# Changing a nanobody against a Balneolaceae general stress protein

The target was a general stress protein from Balneolaceae: MSLGSQKKKLLKRLQWTFQVEGMNVVMFFGILLFINFHYGFWDYIFLSYGLILMCYILFQGTYYWWVKFSSLNEKPIFERTILSRFRAFKKHNRVAIGLIPIILLIQWYISGKSLNGDNLFGWAIFANLFAICEYINYYHKQLMYDNRNDLDYLLQNRQLKEASLHKDLRDNKI

The starting nanobody, numbered sequentially along its chain, was: DVQLVESGGGLVQPGGSLRLSCAASESIVKYFSMAWYRQGPGEQRELVAVIYAKGVINYADSVKGRFTISRDNAKNMVYLLMSNLRPEDTAVYYCNRRQAGPWGQGTQVTVSS

This is the structural model for those sequences.
Amino acid sequence: MSLGSQKKKLLKRLQWTFQVEGMNVVMFFGILLFINFHYGFWDYIFLSYGLILMCYILFQGTYYWWVKFSSLNEKPIFERTILSRFRAFKKHNRVAIGLIPIILLIQWYISGKSLNGDNLFGWAIFANLFAICEYINYYHKQLMYDNRNDLDYLLQNRQLKEASLHKDLRDNKI
Amino acid sequence: DVQLVESGGGLVQPGGSLRLSCAASESIVKYFSMAWYRQGPGEQRELVAVIYAKGVINYADSVKGRFTISRDNAKNMVYLLMSNLRPEDTAVYYCNRRQAGPWGQGTQVTVSS
Repeated sequence: MSLGSQKKKLLKRLQWTFQVEGMNVVMFFGILLFINFHYGFWDYIFLSYGLILMCYILFQGTYYWWVKFSSLNEKPIFERTILSRFRAFKKHNRVAIGLIPIILLIQWYISGKSLNGDNLFGWAIFANLFAICEYINYYHKQLMYDNRNDLDYLLQNRQLKEASLHKDLRDNKI
Repeated sequence: DVQLVESGGGLVQPGGSLRLSCAASESIVKYFSMAWYRQGPGEQRELVAVIYAKGVINYADSVKGRFTISRDNAKNMVYLLMSNLRPEDTAVYYCNRRQAGPWGQGTQVTVSS
């Protein structure tokens, strides 16, 4: 069998990865909708921005892993077009992250020039920071070390591993 | 800026009732969550009740079943009906948007026999 058991194992792992990431997008989008529909919009602009950005970047990750799955599963992919989309996504992510302080100032102003309260402000900070971490994880350096090989790399080299998507963009090849 | 003025406090015996009112200067307040807070002698300010912009209501455990928060968006008013009052409810009561300062003067509620 020319495919080998290692190819089947990698396909299964890639499928699981994009499915889990896709479920996370749905979950965070559901939280976004629940808060704005049941509690209100104007109190939660900064939190909502972070959640939207998380969903946007996680969707990009889901799409990337689906592309890797399709490529390994020998389906035709439009490599040049896909790489162009991810270069655009990277630029859009940088702009959106750069706007985080502005969105925080808007929330501060419309909330009566105070962020002190028993509100979800801590979660809003977490969501925006998590989005930044996810951007770094996909477009620069791998931040998730949840297997032995990745952990061994980190301990042996004392460096963060290059993100798979960053490598593909650098090499202009999926 | 939206101004919020609390009123309706006073001296009441245990088991009594009071209705606090919060008058807002602008109709924009209907788009925000509104809350009642209280601060007893030597204590930190604590949340008593919140009414969200979409109408969801939450109460602190210590007042659940005894206090009722409501709002009248046509009149730009928020109310707190306090029933079965106890001496531990003695505090200055404040109305505010949930994420906002500054605080007003509040209205004193004293429960004493």

All structures and effects on binding described here were computed, not measured, and reflect how a prediction model judged each interface.

## Trial 1: leucine in place of Phe32

The starting design served as the first reference, the design against which a change was judged. Leucine went in place of its Phe32, a CDR1 residue that rested against the target's Trp42 and Asp43. The change was predicted to be very harmful.

The variant could not be placed on the target with confidence, so its contacts were unknown. Leucine is hydrophobic but has no flat ring, which suggested that the site needed more than a greasy side chain.

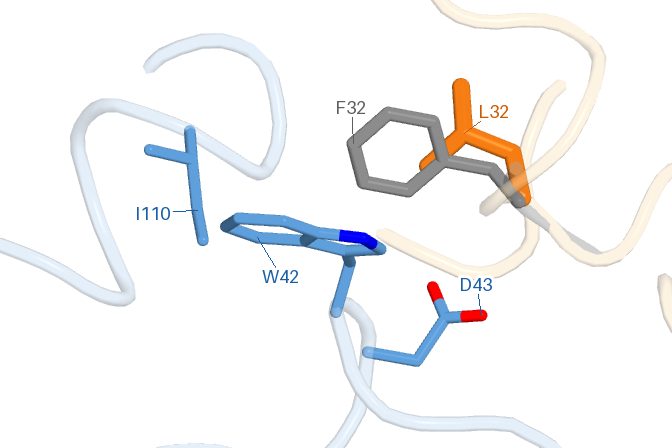
Leucine in place of Phe32 is overlaid on the earlier pose, with the old side chain gray, the new one orange, and target Trp42, Asp43 and Ile110 blue. Throughout, dashed lines are the polar contacts of just the one model drawn; the description keeps to bonds found in a majority of the models.

## Trial 2: glutamine in place of Phe32, valine in place of Arg98

This trial paired glutamine in place of the binder's Phe32 with valine in place of Arg98, a CDR3 residue that formed a salt bridge with target Asp118. The pair ranked far worse than the reference.

No reliable binding arrangement emerged. Losing the ring, the charge pairing or both could have been responsible.

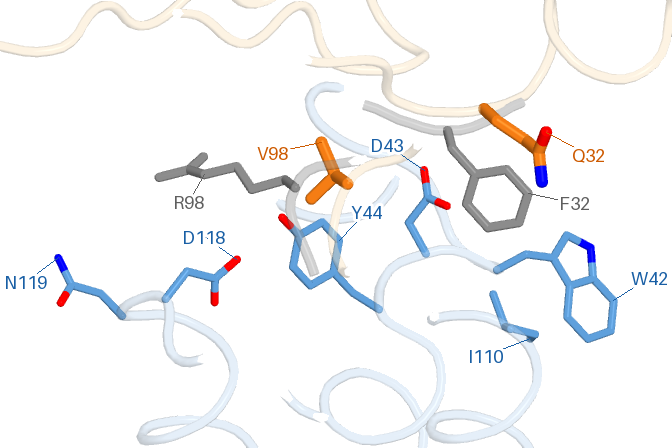
Glutamine at 32 and valine at 98 appear with target Trp42, Asp43, Asp118 and Asn119.

## Trial 3: isoleucine in place of Phe32, glutamine in place of Arg98

The same binder positions next received isoleucine in place of Phe32, beside target Trp42, and glutamine in place of Arg98, beside target Asp118. The predicted effect was strongly negative.

Again the model gave no trustworthy complex. Keeping one position hydrophobic and the other polar was apparently not enough, although the two changes could not be judged separately.

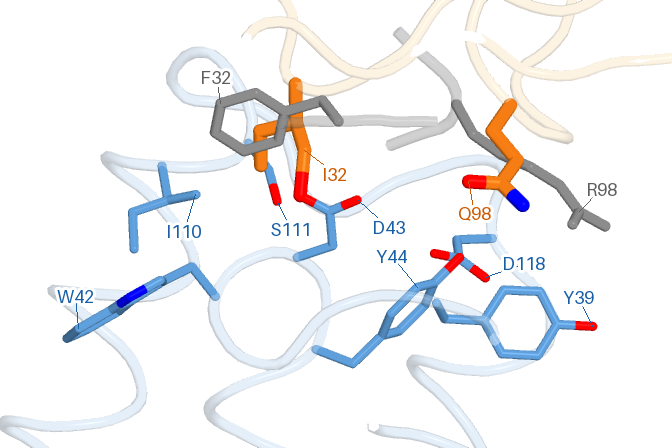
Isoleucine at 32 and glutamine at 98 are shown with target Trp42, Asp43, Ile110 and Asp118.

## Trial 4: histidine in place of Tyr52

In CDR2, histidine was put in place of Tyr52, which lay against the target's Tyr39. The variant ranked worse, and the starting design remained the reference.

Histidine still touched Tyr39, so no missing contact explained the result. Its smaller, more polar ring may have covered the target's ring less well.

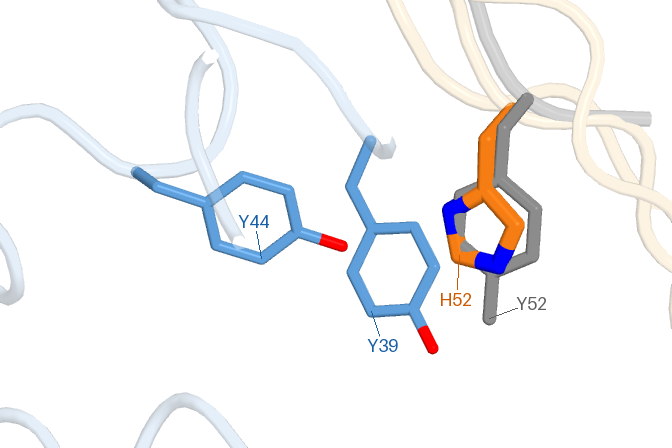
Histidine in place of Tyr52 is drawn beside target Tyr39 and Tyr44.

## Trial 5: arginine in place of Ser33

Arginine went in place of Ser33 in CDR1, where serine had hydrogen-bonded to target Asp43 through both backbone and side chain. The modelled interface improved, and this variant became the reference.

Arg33 kept the backbone bond, packed against Asp43 and formed salt bridges with the target's Asp43 and Asp118. Its long, positively charged side chain probably helped by linking acidic groups from separate target loops, a span too wide for serine.

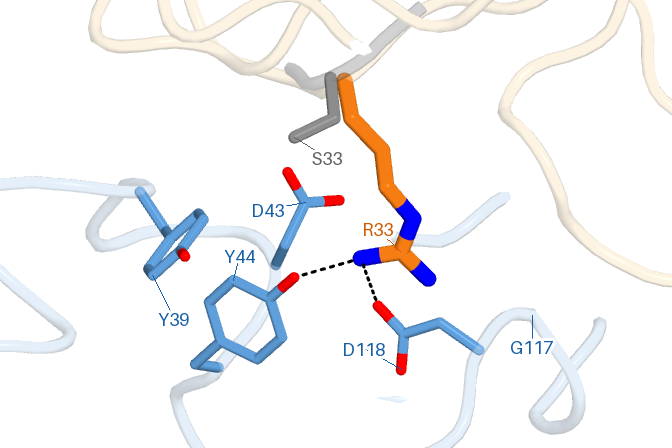
Arginine in place of Ser33 is shown among target Tyr39, Asp43, Tyr44 and Asp118.

## Trial 6: threonine in place of Phe32

In the new reference, the binder's Phe32 touched target Ile110 as well as Trp42 and Asp43. Threonine in its place was predicted to diminish binding greatly.

The nanobody's position became uncertain. As with leucine, the likely problem was the missing ring, since a short, branched side chain would struggle to fill the same space.

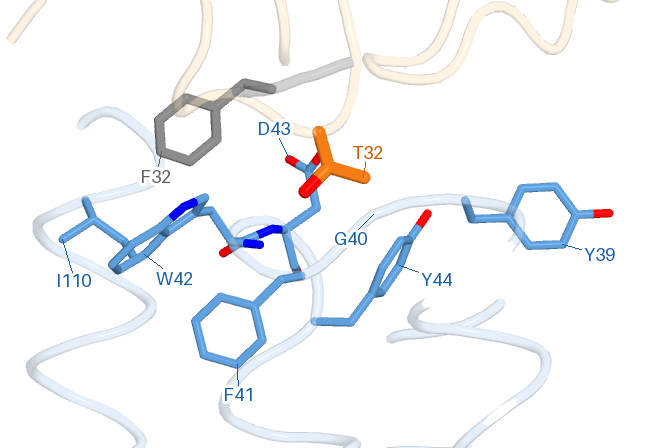
Threonine in place of Phe32 is overlaid on the earlier pose near target Trp42, Asp43 and Ile110.

## Trial 7: valine in place of Lys54, leucine in place of Arg97

Valine went in place of Lys54 in CDR2, and leucine in place of Arg97 in CDR3. The lysine had lain along target Phe37, His38, Tyr39 and Gly40, its backbone bonded to that of Tyr39, while the arginine had hydrogen-bonded to the backbone of target Ile110. Together the changes ranked far worse.

There was no dependable structure to inspect. Valine lacks lysine's reach and leucine's side chain cannot donate a hydrogen bond, so either change was a plausible cause.

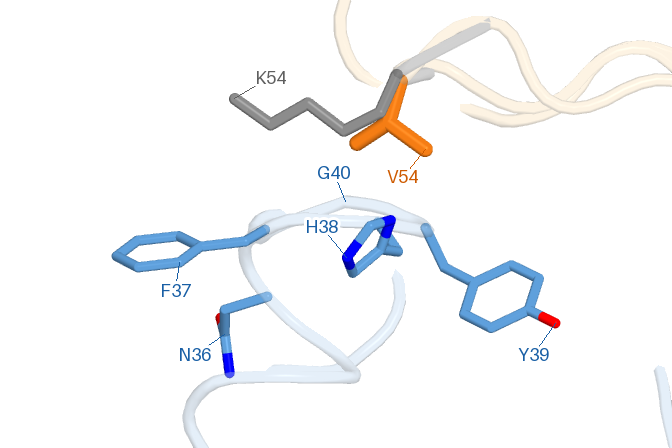
Valine in place of Lys54 is superimposed on the earlier pose beside target Asn36 through Gly40.

## Trial 8: serine in place of Ala53, tyrosine in place of Lys54

Neighbouring CDR2 positions received serine in place of Ala53 and tyrosine in place of Lys54. Both old residues had made main-chain hydrogen bonds with the backbone of target Tyr39. The combination was predicted to be very harmful.

The model did not settle on a convincing placement. Backbone bonds can in principle survive a change of side chain, but the added bulk may have kept this loop from approaching closely enough.

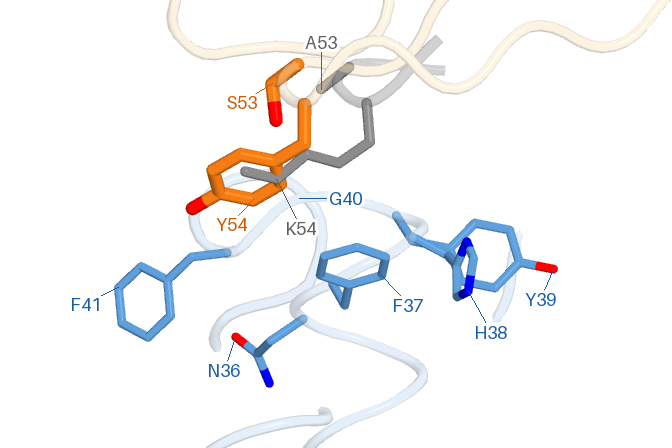
Serine at 53 and tyrosine at 54 appear with target Asn36 through Phe41.

## Trial 9: leucine in place of Tyr52, glycine in place of Arg97

The binder received leucine in place of Tyr52, which had leaned on target Tyr39, and glycine in place of Arg97, which had bonded to the backbone of target Ile110. The predicted effect was large and negative.

New contacts could not be assigned reliably. Removing an aromatic ring from CDR2 and a whole side chain from CDR3 may have loosened both loops' hold, though their shares were unknown.

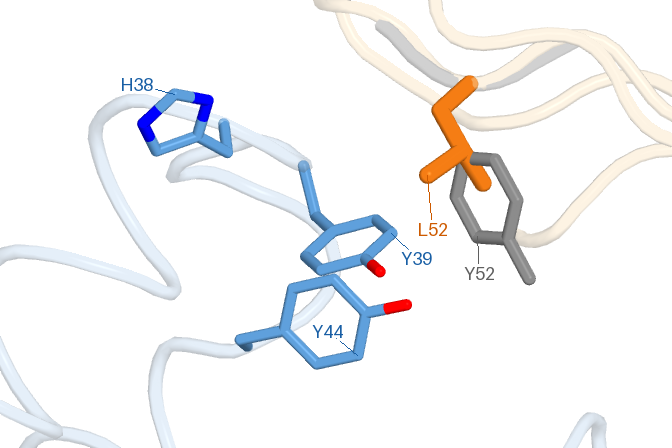
Leucine in place of Tyr52 is laid onto the earlier pose with target His38, Tyr39 and Tyr44.

## Trial 10: tyrosine in place of Arg98

Tyrosine was tried in place of the binder's Arg98, which in this reference rested against target Gly117 and Asp118. The change was predicted to be harmless but brought no clear gain, so it was not kept.

Tyr98 hydrogen-bonded to Asp118. A positive charge therefore seemed unnecessary here, at least while the binder's Arg33 was paired with that aspartate.

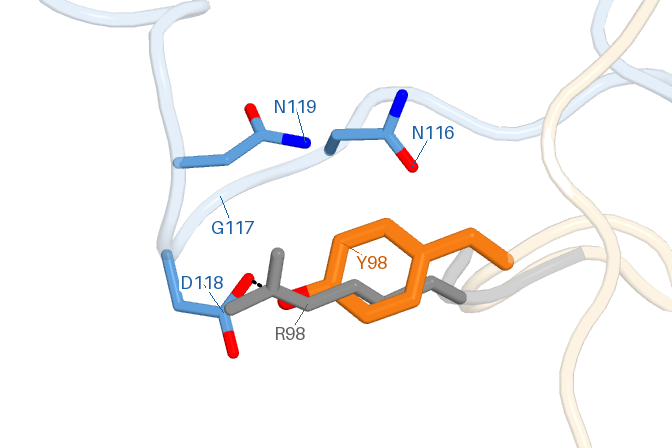
Tyrosine in place of Arg98 is shown beside target Asn116 through Asn119.

## Trial 11: asparagine in place of Arg33, arginine in place of Ala100

Asparagine went in place of the binder's Arg33, the salt-bridge partner of target Asp43 and Asp118. In CDR3, arginine went in place of Ala100, which had only grazed target Ser114 and Asn116. The pair was predicted to be helpful, and both changes were carried forward in a new reference.

Asn33 retained the backbone bond and packing with Asp43, and its side chain hydrogen-bonded to the target's Asp43, Tyr44 and Asn119. The binder's Arg100 lay against target Asn116, and its Arg98 gained contact with Asn119. An amide both donates and accepts hydrogen bonds, which may have suited this polar site, while the longer side chain at 100 offered more surface. Neither change could be credited alone.

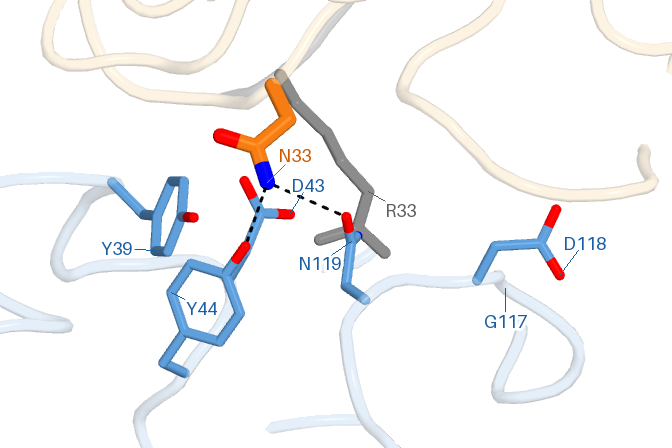
Asparagine in place of Arg33 is drawn with target Asp43, Tyr44, Asp118 and Asn119.

## Trial 12: histidine in place of Asn33, methionine in place of Lys54

This trial put histidine in place of the binder's Asn33, bonded to target Asp43, Tyr44 and Asn119, and methionine in place of Lys54, which ran along target Phe37 through Gly40. The variant ranked far worse.

Its docking was too uncertain to interpret. A rigid ring might have fitted asparagine's hydrogen-bond network poorly, or methionine, though similar to lysine in length, might have lacked a useful charged tip.

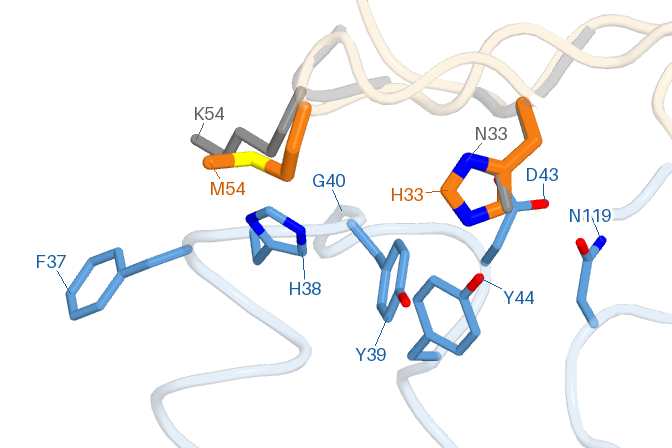
Histidine at 33 and methionine at 54 are overlaid on the earlier pose with target Phe37 through Gly40, Asp43, Tyr44 and Asn119.

## Trial 13: valine in place of Gln99

In CDR3, valine went in place of Gln99, which in the reference hydrogen-bonded to the backbone of target Gly117. The modelled interface deteriorated sharply.

Val99 touched the target's Asp43, Ser111 and Asn119, but its side chain could not replace the hydrogen bond. Elsewhere, the binder's Asn33 and Arg98 lost their contacts with Asn119, and framework Asp1 lost a salt bridge with target Lys113. A branched, nonpolar residue among polar neighbours seemed to have disturbed the fit well beyond its own position.

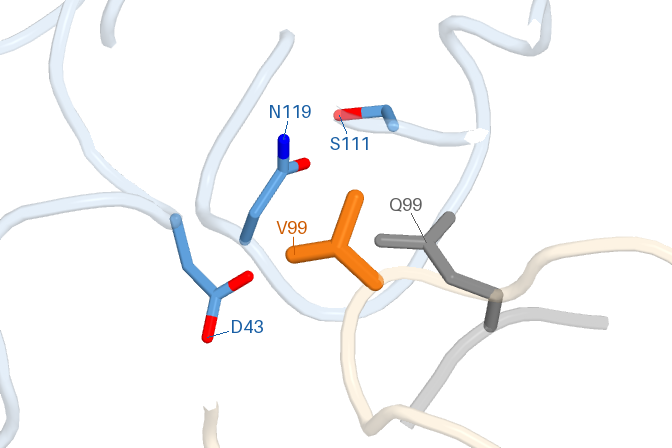
Valine in place of Gln99 appears with target Asp43, Ser111 and Asn119, with the old binder laid onto the new pose.

## Trial 14: serine in place of Asn33, histidine in place of Tyr52

Serine returned in place of the binder's Asn33, the partner of target Asp43, Tyr44 and Asn119, along with histidine in place of Tyr52, next to target Tyr39. These changes were predicted to diminish binding substantially.

Ser33 bonded only to Asp43, His52 still met Tyr39, and the salt bridge from binder Asp1 to target Lys113 disappeared. Histidine had already ranked worse alone in an earlier background, and the thinner network at 33 probably added to the cost.

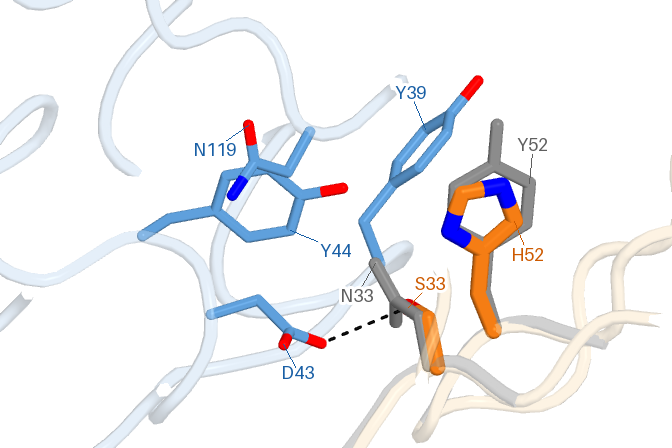
Serine at 33 and histidine at 52 are shown with target Tyr39, Asp43, Tyr44 and Asn119.

## Trial 15: tyrosine in place of Arg97, methionine in place of Arg100

CDR3 received tyrosine in place of Arg97, which had bonded to the backbone of target Ile110, and methionine in place of Arg100, which had touched target Asn116. The predicted effect was strongly negative.

No credible complex was obtained. Loss of the bond to Ile110 was one possible reason, but this trial could not separate it from the change at 100.

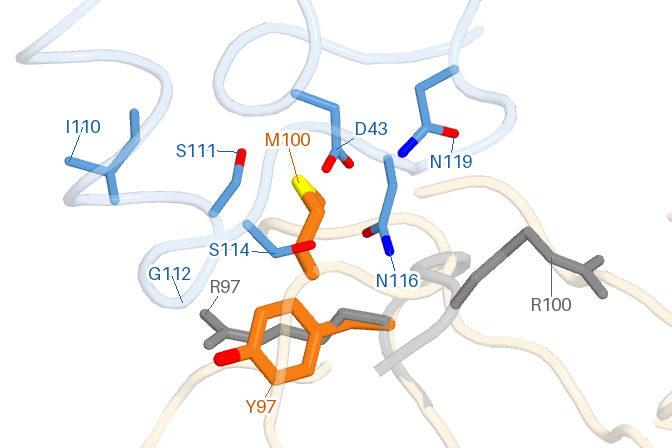
Tyrosine at 97 and methionine at 100 are superimposed on the earlier pose near target Ile110, Ser111, Ser114 and Asn116.

## Trial 16: asparagine in place of both Arg98 and Arg100

Asparagine went in place of both Arg98 and Arg100 in the binder. The former had touched target Asp118 and Asn119, sharing a backbone hydrogen bond with Asp118, and the latter had touched target Asn116. The variant ranked about level with the reference, which was retained.

Asn98 kept the backbone bond and both touched and hydrogen-bonded to Asn119. Asn100 met target Ser111, while the binder's Gln99 gained contact with Asp118. These contacts may have offset those lost, and neither positive charge appeared essential.

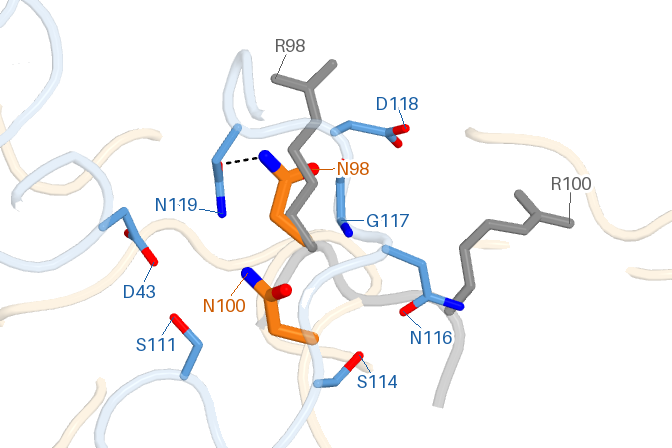
Asparagines at 98 and 100 are drawn with target Ser111, Asn116, Asp118 and Asn119.

## Trial 17: arginine in place of Tyr31

Arginine was tried in place of Tyr31, a CDR1 residue lying against target Trp42. The predicted effect was about neutral, and tyrosine stayed.

Arg31 also rested on Trp42. Arginine's long chain and flat guanidinium group can lie against an aromatic ring, which may explain how it stood in for tyrosine.

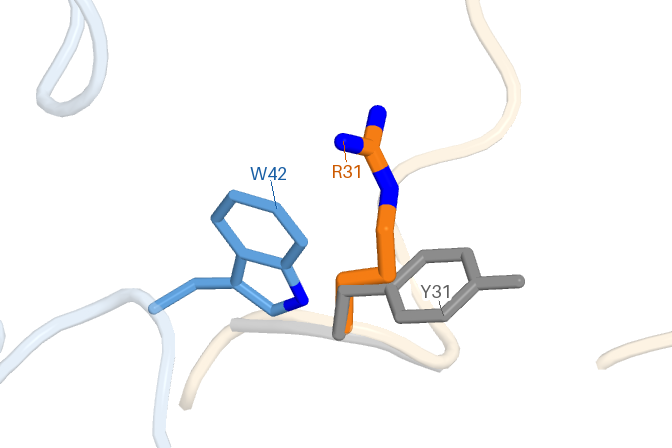
Arginine in place of Tyr31 is shown next to target Trp42.

## Trial 18: tyrosine in place of Arg97

Tyrosine in place of the binder's Arg97, the hydrogen-bond partner of target Ile110, was tested on its own. It was predicted to be very harmful.

The model could not position this variant reliably. The change was thus enough to cause a large drop without methionine at 100, probably because a stiff aromatic side chain could not reach the target's backbone as arginine had.

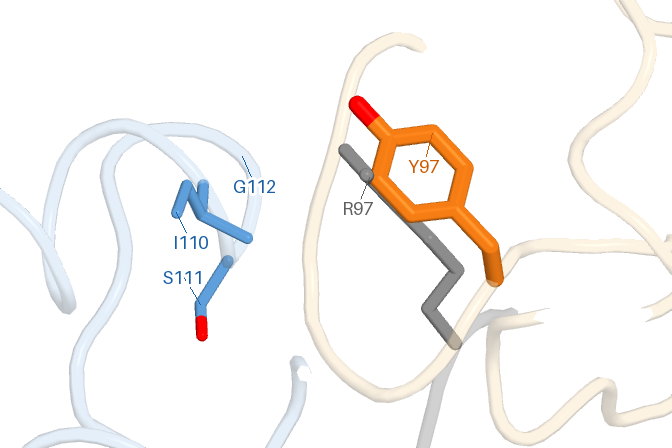
Tyrosine in place of Arg97 appears beside target Ile110, Ser111 and Gly112.

## The resulting design

The best design was the one from trial 11: DVQLVESGGGLVQPGGSLRLSCAASESIVKYFNMAWYRQGPGEQRELVAVIYAKGVINYADSVKGRFTISRDNAKNMVYLLMSNLRPEDTAVYYCNRRQRGPWGQGTQVTVSS

It differed from the start by asparagine in place of Ser33 and arginine in place of Ala100. It ranked better than the starting nanobody, and its interface was predicted with moderate confidence.

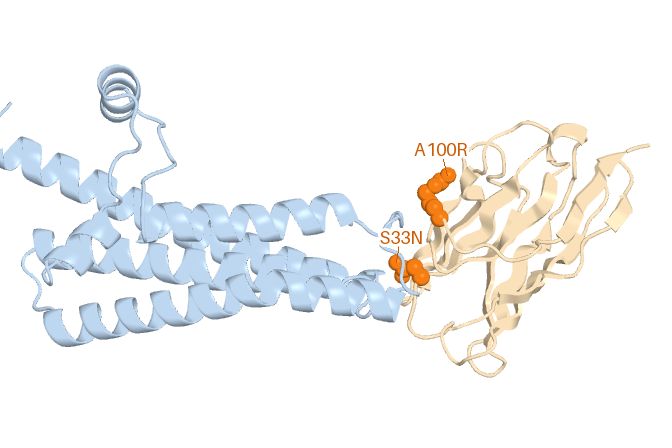
The whole final complex is shown with the target pale blue, the binder pale orange, and the side chains that differ from the start as orange spheres.

## What the predictions favored for this target

The predictions favored an aromatic anchor beside a polar network in CDR1. The binder's Phe32 sat against target Trp42, Asp43 and Ile110, and every variant lacking it ranked far worse. Position 33 suited a side chain able to link target Asp43 with the loop bearing Asp118 and Asn119. Arginine did so through charge, and asparagine, in the best design, through hydrogen bonds.

In CDR2, the favored designs kept Tyr52, Ala53 and Lys54 around target Tyr39, although only position 52 was tested alone. In CDR3, they kept Arg97 and Gln99, long polar side chains that reached the target's backbone at Ile110 and Gly117. Binder positions 31, 98 and 100 allowed more freedom, accepting arginine at 31, tyrosine at 98, or asparagine at 98 and 100 together.

The predictions argued against removing the ring at 32, shrinking the ring at 52, or trading the hydrogen-bond donors at 97 and 99 for aromatic or nonpolar side chains like those tried.